Mutations in a Nanobody Designed Against a Treponema Beta Flower Protein

A leucine at the very end of the chain, just past two aspartates, marked the site on the target, a 4-fold beta flower domain-containing protein from Treponema. Nothing here was measured; all structures and outcomes were computed.

Target sequence: MEYIFDKEGNPLGVVQGAYIRDMEGNPVGQLKGEHVHKLSGGYVGELKDGMILDMHKGTLGNAGYAENPGKGMHPMAHSPRPPVRTVFEDAWERLFDDGL

Starting nanobody: QVQLVESGGGMVQPGGSLRLSCAASGFTFRYRGMSWVRRAPGKGPEWVSVVSNRGNRTSYADSVEGRFTISRDNAKNTLYLQMNSLKPEDTALYYCARLIRFGNEMIYDWWGQGTQVTVSS

A model of the two together, with the target as the first chain:
């Protein structure tokens, strides 16, 4: 199971198929290759180094609305990993600016 | 183990005021839009109000606009509904509900148990 972390190493969610899910198993985003979009299709960032980072690739355009993927299984708990430094902005929270 | 626990209901005379609270736990509250829904005796659920995850956008049913104010405190994981100028038709069980996007739909995926509001002479 591929986990997603913040810069401090805290687990935020998982990659499951073409979807990004939170630690409850709820879908929160969609993947097109390494490009991360909101479920409504808006660009958010890139999946890199176990994080969602704004690498300024928004000119690739928006995706459409994700299909309804259903609630996934509750991910297994994951211990924090060591912090990761990057020049890019952590974009995880932008997934949640999605209509409400 | 998501929990939504409503409180602050009670009996009040017409024209009175009440403030409802909803304590949230088991999820990252600031990531989710939240809503109040009410169920009057013998009726189905009626949407009352919604507030965005950051608290910067709100909307109200026509029947309560101008009288009710939804708000949230993301530091305290608490949703509020200030109800003023209460009328007998506001009598209902009031539920706190979590909003989530599911594809092209917005759904309520978790509900509290509700708090009773009774407006009568």
């Amino acid at each position: 199971m591929e986990y997603i972390f913040d810069k401090e190493g805290n687990p935020l969610g998982v990659v499951q198929g073409a979807y990004i899910r939170d630690m409850e198993g709820n879908p929160v985003g969609q993947l097109k290759g390494e490009h991360v979009h909101k479920l409504s299709g808006g660009y958010v960032g890139e999946l890199k180094d176990g994080m969602i980072l704004d690498m300024h690739k928004g000119t690739l355009g928006n995706a459409g609305y994700a299909e309804n993927p259903g609630k996934g299984m509750h991910p297994m708990a994951h211990s924090p990993r060591p912090p990761v430094r990057t020049v890019f902005e952590d974009a995880w929270e932008r997934l949640f600016d999605d209509g409400l | 183990q998501v929990q939504l626990v409503e409180s602050g209901g009670g009996m009040v005379q017409p024209g009175g005021s009440l403030r409802l609270s909803c304590a949230a736990s088991g999820f990252t509250f600031r990531y989710r839009g939240m809503s109040w829904v009410r169920r009057a005796p013998g009726k189905g659920p009626e949407w009352v109000s919604v507030v965005s995850n950051r608290g910067n956008r709100t909307s109200y049913a026509d029947s309560v606009e101008g009288r009710f104010t939804i708000s949230r405190d993301n530091a305290k994981n608490t949703l509020y509904l200030q109800m003023n100028s209460l009328k007998p038709e506001d009598t209902a069980l009031y539920y706190c509900a979590r909003l989530i996007r599911f594809g092209n739909e917005m759904i309520y995926d978790w509900w509290g148990q509700g708090t009773q509001v009774t407006v009568s002479s």

Numbering is sequential along each chain and follows no antibody scheme. In the starting model, the binder's CDR2 lay against that leucine, target Leu100. CDR1 met a target helix carrying Trp92, Glu93 and Phe96, while CDR3 reached across several target loops. Each design was made from the running best, initially the starting nanobody, and compared with it.

Design 1. Following the introduction of valine in place of Ser52 and asparagine in place of Ile100, the binder was predicted to bind more weakly. Ser52 in CDR2 had rested against target Leu100, and Ile100 in CDR3 against target Asn26. The mutant could not be placed reliably on the target, and the effects of the two mutations could not be separated.

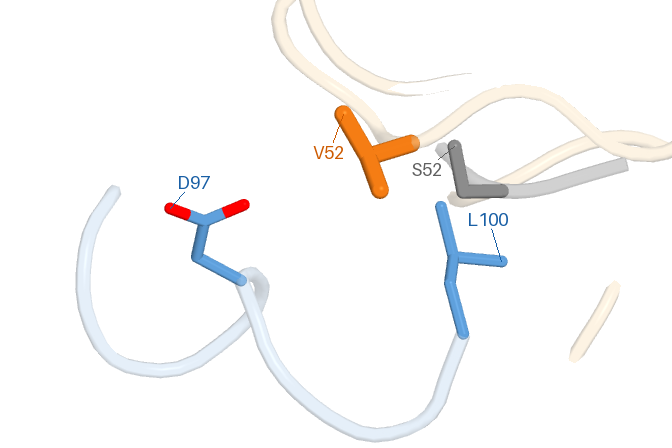
Valine in place of binder Ser52 near target Asp97 and Leu100, with the old side chain gray, the new one orange and target residues blue. Dashes in these pictures mark polar contacts in a single prediction; the text counts only contacts that most of the models share.

Design 2. From what the model said, histidine in place of Phe27 with glutamate in place of Gly103 likely diminished binding. Phe27 in CDR1 had only grazed target Glu24, and Gly103 in CDR3 the target loop from Tyr65 to Asn68. No dependable complex emerged. A new carboxylate near target Glu67 may have been repelled, though the histidine could also have been responsible.

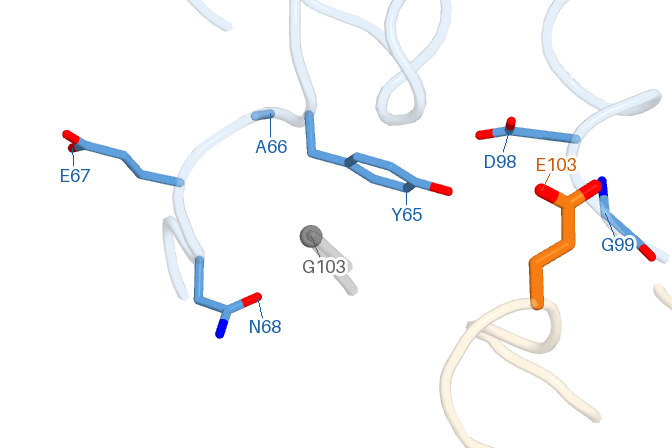
Glutamate in place of binder Gly103, laid onto the earlier design's pose beside target Tyr65, Ala66, Glu67 and Asn68.

Design 3. The mutant carried phenylalanine in place of Asn53; predicted binding was diminished. This CDR2 asparagine had formed a hydrogen bond to the backbone of target Phe96. A phenyl ring is bulkier and has no polar group to offer a backbone, a plausible reason for the loss, although the mutant's position remained uncertain.

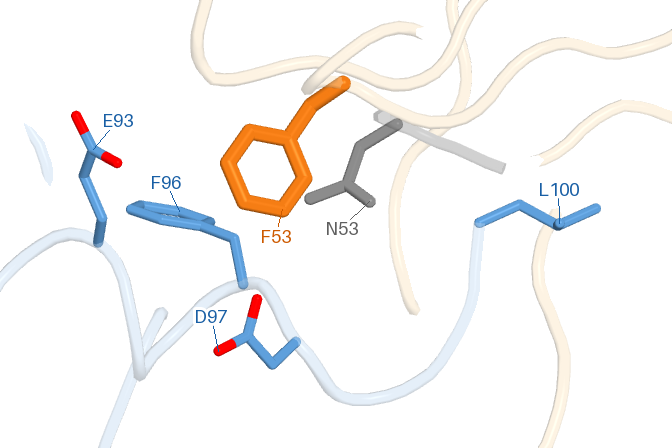
Phenylalanine in place of binder Asn53, with target Glu93, Phe96, Asp97 and Leu100.

Design 4. Introduced together, isoleucine in place of Thr58 and tyrosine in place of Phe102 were a predicted improvement for binding. Position 58 in CDR2 made no lasting target contact before or after. In CDR3, Phe102 had lain against target Pro27, Asn68 and Gly70; tyrosine kept the latter two contacts and added a hydrogen bond to Asn68. That bond may have helped, but neither mutation was tested alone. Both were carried into the new running best.

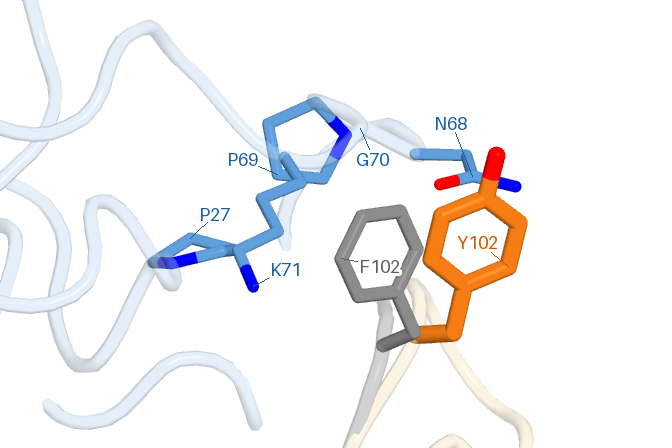
Tyrosine in place of binder Phe102, with target Pro27, Asn68 and Gly70.

Design 5. With methionine in place of Arg32 and tyrosine in place of Asn104, the binder was expected to bind far more weakly. Arg32 in CDR1 had formed a salt bridge with target Asp22, and Asn104 in CDR3 had leaned on target Tyr65. The new contacts could not be established, but uncharged methionine cannot form a salt bridge, which probably contributed.

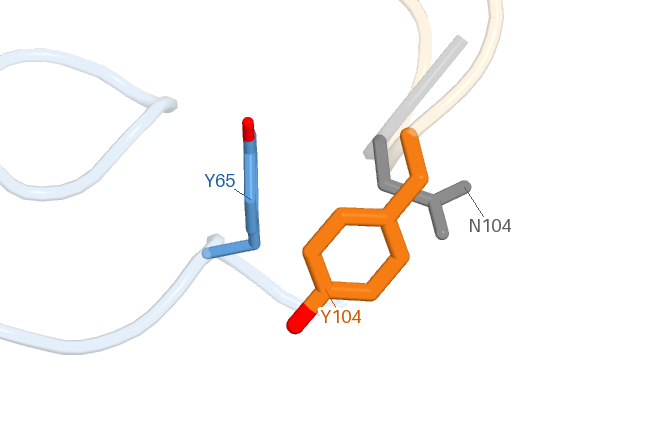
Tyrosine in place of binder Asn104, laid onto the earlier design's pose beside target Tyr65.

Design 6. According to the model, lysine in place of Arg30 with isoleucine in place of Tyr102 likely diminished binding greatly. Arg30 in CDR1 had paired with target Glu93, while Tyr102 had engaged target Asn68 and Gly70. The mutant had no well-defined placement. Lysine's shorter reach or isoleucine's branching close to the backbone might each have spoiled the fit.

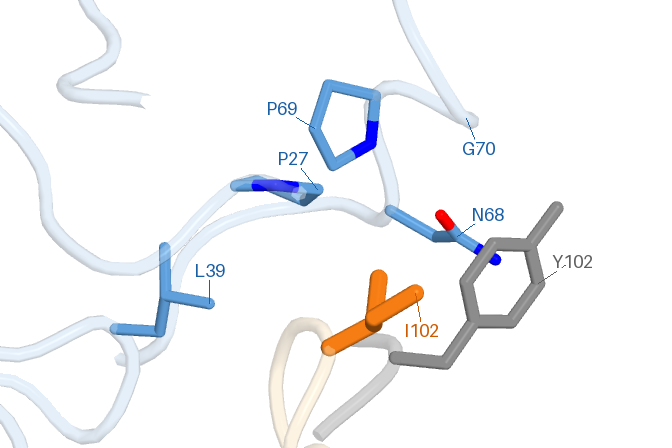
Isoleucine in place of binder Tyr102, with target Pro27, Asn68 and Gly70.

Design 7. The mutant had serine in place of Arg54 and valine in place of Asn104; computed binding was roughly preserved. Serine gave up the CDR2 salt bridge to target Asp97, while valine still rested on target Tyr65. Elsewhere, binder Arg101 lost its hydrogen bond to the backbone of target Asp98, and binder Tyr102 its packing against target Asn68. These contacts were apparently dispensable here, unless valine compensated. The running best stayed unchanged.

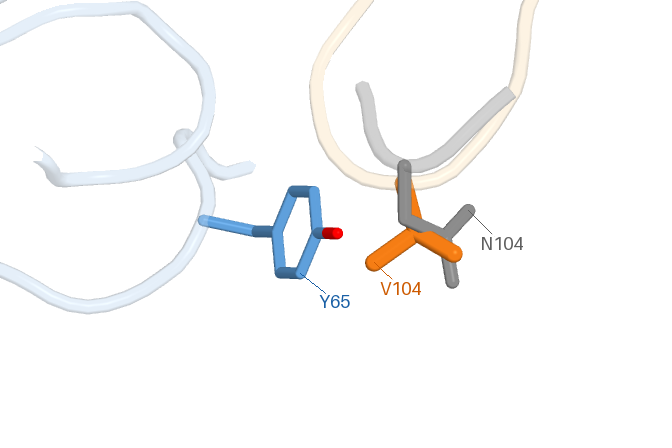
Valine in place of binder Asn104, with target Tyr65.

Design 8. Introduced into CDR1, arginine in place of Tyr31 and lysine in place of Arg32 were a large setback for predicted binding. Tyr31 had covered target Trp92, Glu93 and Phe96 and hydrogen-bonded to Glu93. No trustworthy complex resulted. Arginine may have been a poor substitute for a ring on this partly aromatic surface, and lysine, though positive, may not have met target Asp22 as Arg32 had.

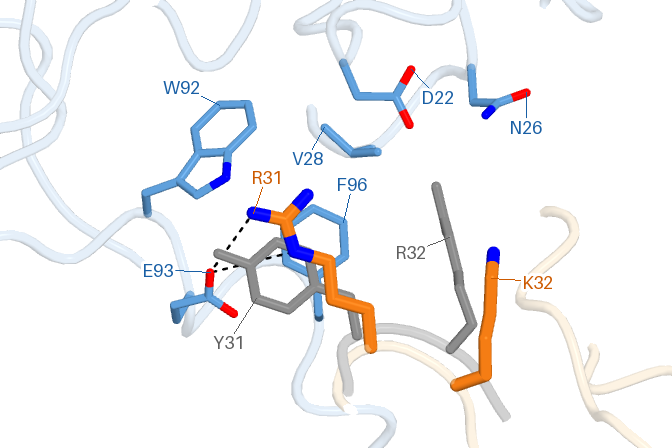
Arginine in place of binder Tyr31 and lysine in place of Arg32, with target Asp22, Trp92, Glu93 and Phe96.

Design 9. Following two CDR3 mutations, lysine in place of Arg101 and valine in place of Met106, the modelled binder bound more weakly. Arg101 had lain against target Leu39, Ser40 and Asp98, holding the aspartate by both a salt bridge and a backbone hydrogen bond. Lysine instead rested on target Leu100, a contact that position 106 lost. Binder Asn53 gained contact with target Gly99, and binder Tyr102 left target Gly70. Releasing Asp98 was a plausible cost, though not an isolated one.

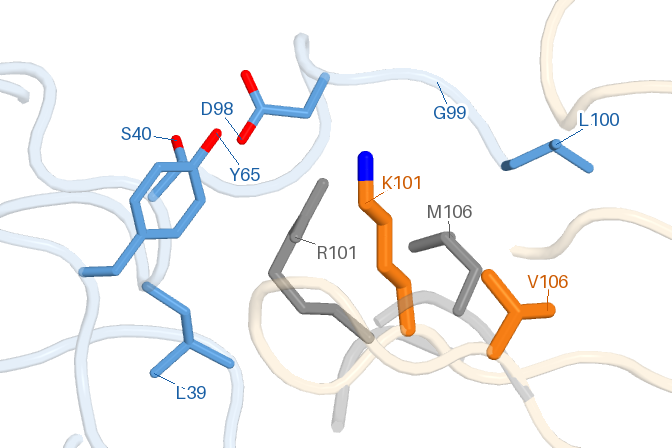
Lysine in place of binder Arg101 and valine in place of Met106, with target Leu39, Ser40, Asp98 and Leu100.

Design 10. From what the model said, glycine in place of Arg101 likely diminished binding sharply. Glycine left no side chain to pair with target Asp98 or cover Leu39 and Ser40, and it may also have loosened CDR3. The resulting geometry was uncertain, but this single mutation showed that the arginine mattered in its own right.

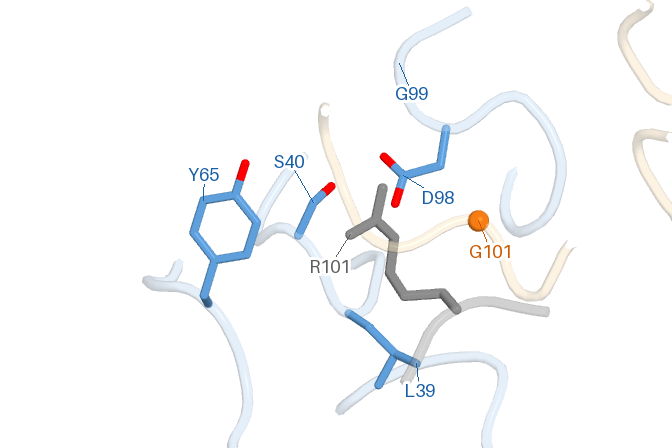
Glycine in place of binder Arg101, with target Leu39, Ser40 and Asp98.

Design 11. The mutant carried isoleucine in place of Arg32; predicted binding was greatly diminished. No convincing arrangement on the target was found. A hydrocarbon side chain offers nothing to the carboxylate of target Asp22, so the missing salt bridge was the likeliest explanation.

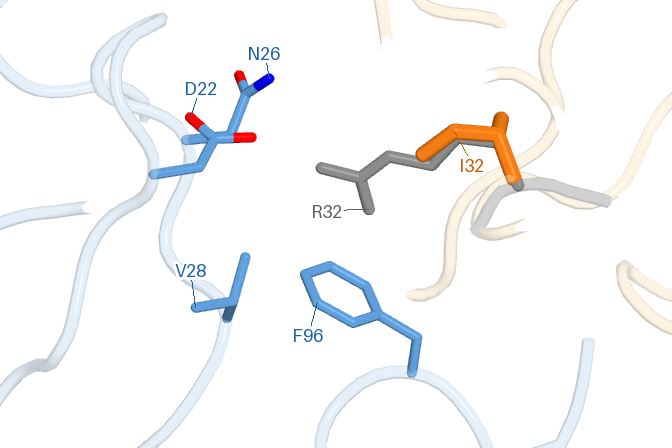
Isoleucine in place of binder Arg32, laid onto the earlier design's pose beside target Asp22, Asn26, Val28 and Phe96.

Design 12. Introduced into this binder, lysine in place of Phe27 and threonine in place of Tyr102 were a major setback for computed binding. Phe27 had merely brushed target Glu24, but a phenylalanine here often supports the fold of CDR1. Threonine was perhaps too short to replace the tyrosine against target Asn68 and Gly70. Without a reliable structure, either explanation remained possible.

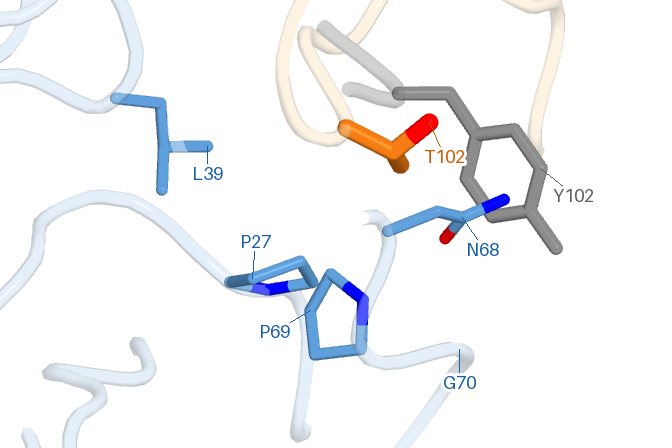
Threonine in place of binder Tyr102, with target Pro27, Asn68 and Gly70.

Design 13. With methionine in place of Tyr31 and glutamine in place of Arg98, the binder was predicted to bind far more weakly. The first mutation removed the ring lying on the target helix, and the second removed the CDR3 charge paired with target Glu24. The model could not settle on a complex, and either loss could have contributed.

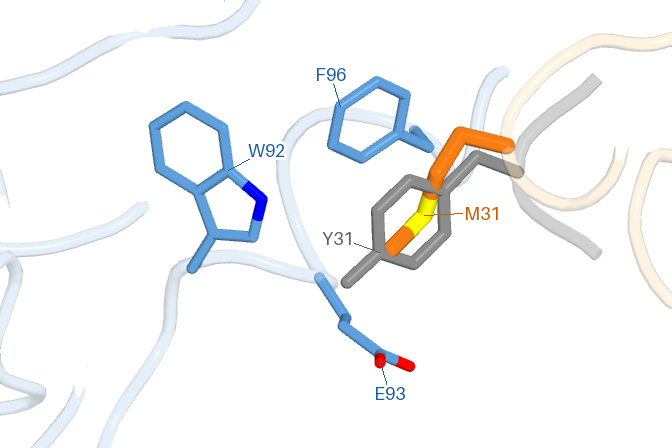
Methionine in place of binder Tyr31, with target Trp92, Glu93 and Phe96.

Design 14. By the model's account, tyrosine in place of Arg32 likely diminished binding severely. The mutant's placement was unresolved. Tyrosine is large and can donate a hydrogen bond, but these properties apparently could not replace arginine's charged guanidinium group opposite target Asp22.

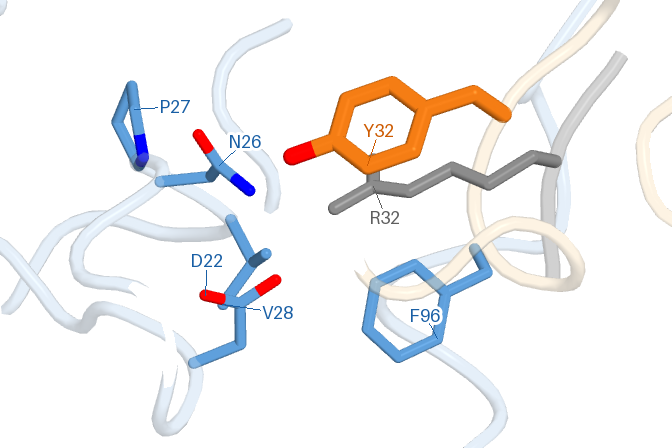
Tyrosine in place of binder Arg32, with target Asp22, Asn26, Val28 and Phe96.

Design 15. The mutant had proline in place of Gly33 and valine in place of Arg57; predicted binding was enhanced. In the running best, Gly33 in CDR1 and Arg57 in CDR2 had scarcely reached target Leu100, whereas both replacements packed against it. Binder Asn53 gained a hydrogen bond to target Asp97, while binder Tyr102 lost contact with target Gly70. A closer nonpolar enclosure of the leucine probably helped, though the credit belonged to the pair. Both mutations entered the running best.

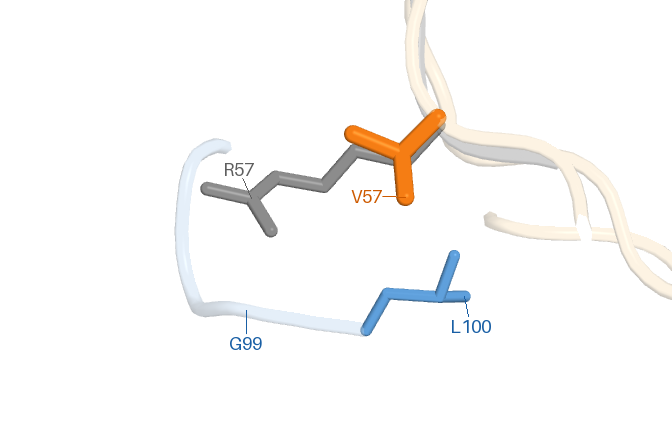
Valine in place of binder Arg57, with target Gly99 and Leu100.

Design 16. Introduced alone, leucine in place of Tyr102 was an improvement for modelled binding. The tyrosine had by then been resting only on target Asn68; leucine lay against target Pro27 and Gly70 instead, suggesting a better match to that small nonpolar surface. Binder Arg32 gained packing against target Phe96, and binder Ile100 against target Lys71. The gain came although binder Arg101 left target Ser40 and binder Arg98 approached the like charge of Lys71. This design became the running best.

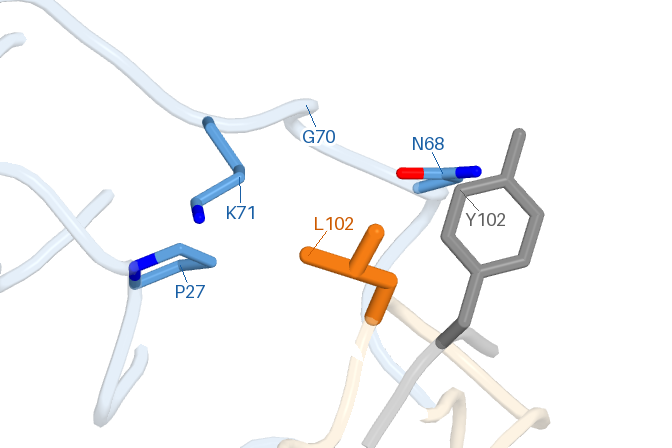
Leucine in place of binder Tyr102, with target Pro27, Asn68, Gly70 and Lys71.

Design 17. Following the introduction of threonine in place of Ser52 and lysine in place of Arg101, the binder was expected to bind far more weakly. Threonine still touched target Leu100, and lysine kept both polar links to target Asp98, although it left Leu39. Binder Arg32 lost its packing against target Phe96 as binder Asn53 gained it, binder Pro33 left target Leu100, and binder Ile100 moved from target Lys71 to Asn26. These modest shifts did not clearly explain so large a decline.

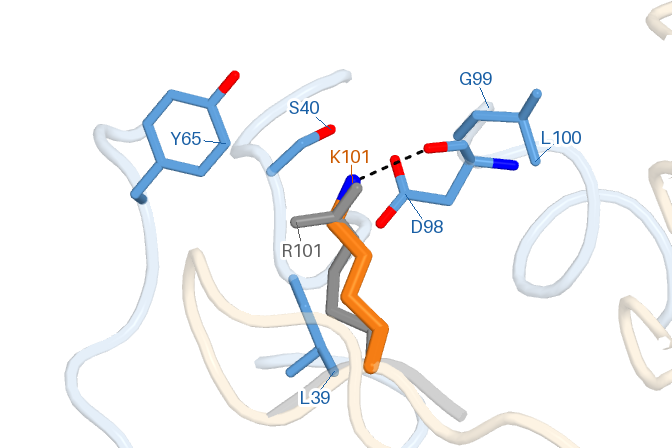
Lysine in place of binder Arg101, with target Leu39, Asp98 and Leu100.

Design 18. From what the model said, arginine in place of Tyr31 with phenylalanine in place of Leu102 likely diminished binding greatly. Tyr31 had rested on target Glu93 and Phe96, and Leu102 on target Pro27 and Gly70; the new contacts were indeterminate. Phenylalanine had been accommodated in the starting design, so suspicion fell more on the arginine, without proof.

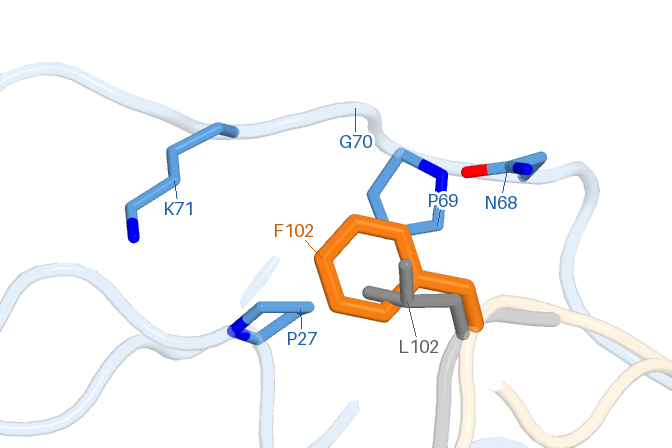
Phenylalanine in place of binder Leu102, with target Pro27, Asn68 and Gly70.

Design 19. The mutant carried tyrosine in place of Trp110; predicted binding was essentially preserved. The tryptophan, at the end of CDR3, had made no persistent target contact, and tyrosine only grazed target Lys71. Exchanging aromatic rings at the edge of the interface seemed to matter little, and the mutation was not retained.

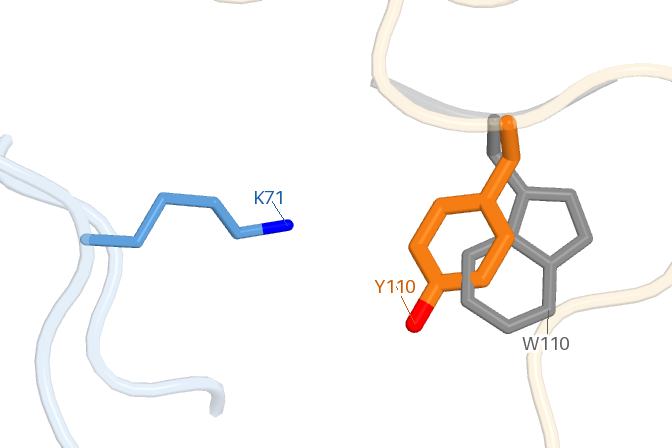
Tyrosine in place of binder Trp110, with target Lys71.

The best of the series was design 16, which ranked far above the start in the predictions and had a confidently modelled interface. It carried proline in place of Gly33, valine in place of Arg57, isoleucine in place of Thr58 and leucine in place of Phe102.

Final nanobody: QVQLVESGGGMVQPGGSLRLSCAASGFTFRYRPMSWVRRAPGKGPEWVSVVSNRGNVISYADSVEGRFTISRDNAKNTLYLQMNSLKPEDTALYYCARLIRLGNEMIYDWWGQGTQVTVSS

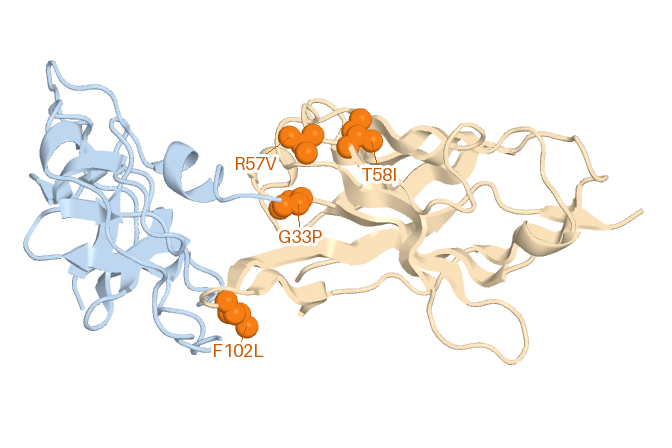
The whole final complex, with the target pale blue, the binder pale orange and side chains that differ from the start as orange spheres.

Against this target, the predictions favored arginine at binder positions 32 and 101, facing target Asp22 and Asp98. Single mutations at either position were very costly, and every design with lysine there also fell, though always alongside a second mutation. Binder Tyr31 on the target helix, Arg30 opposite target Glu93 and Arg98 opposite target Glu24 appeared worth keeping, on evidence from paired mutations only. The salt bridge from binder Arg54 seemed less important.

Around these charges, the predictions favored close packing: proline at binder position 33 together with valine at 57 against target Leu100, and leucine over tyrosine at 102 against target Pro27 and Gly70. Position 53 did better with a small hydrogen-bonding asparagine than with phenylalanine, while valine at 104 and tyrosine at 110 appeared tolerated. The changes they most clearly discouraged were putting a bulky nonpolar ring at 53 and, above all, removing the arginine at 32 or 101.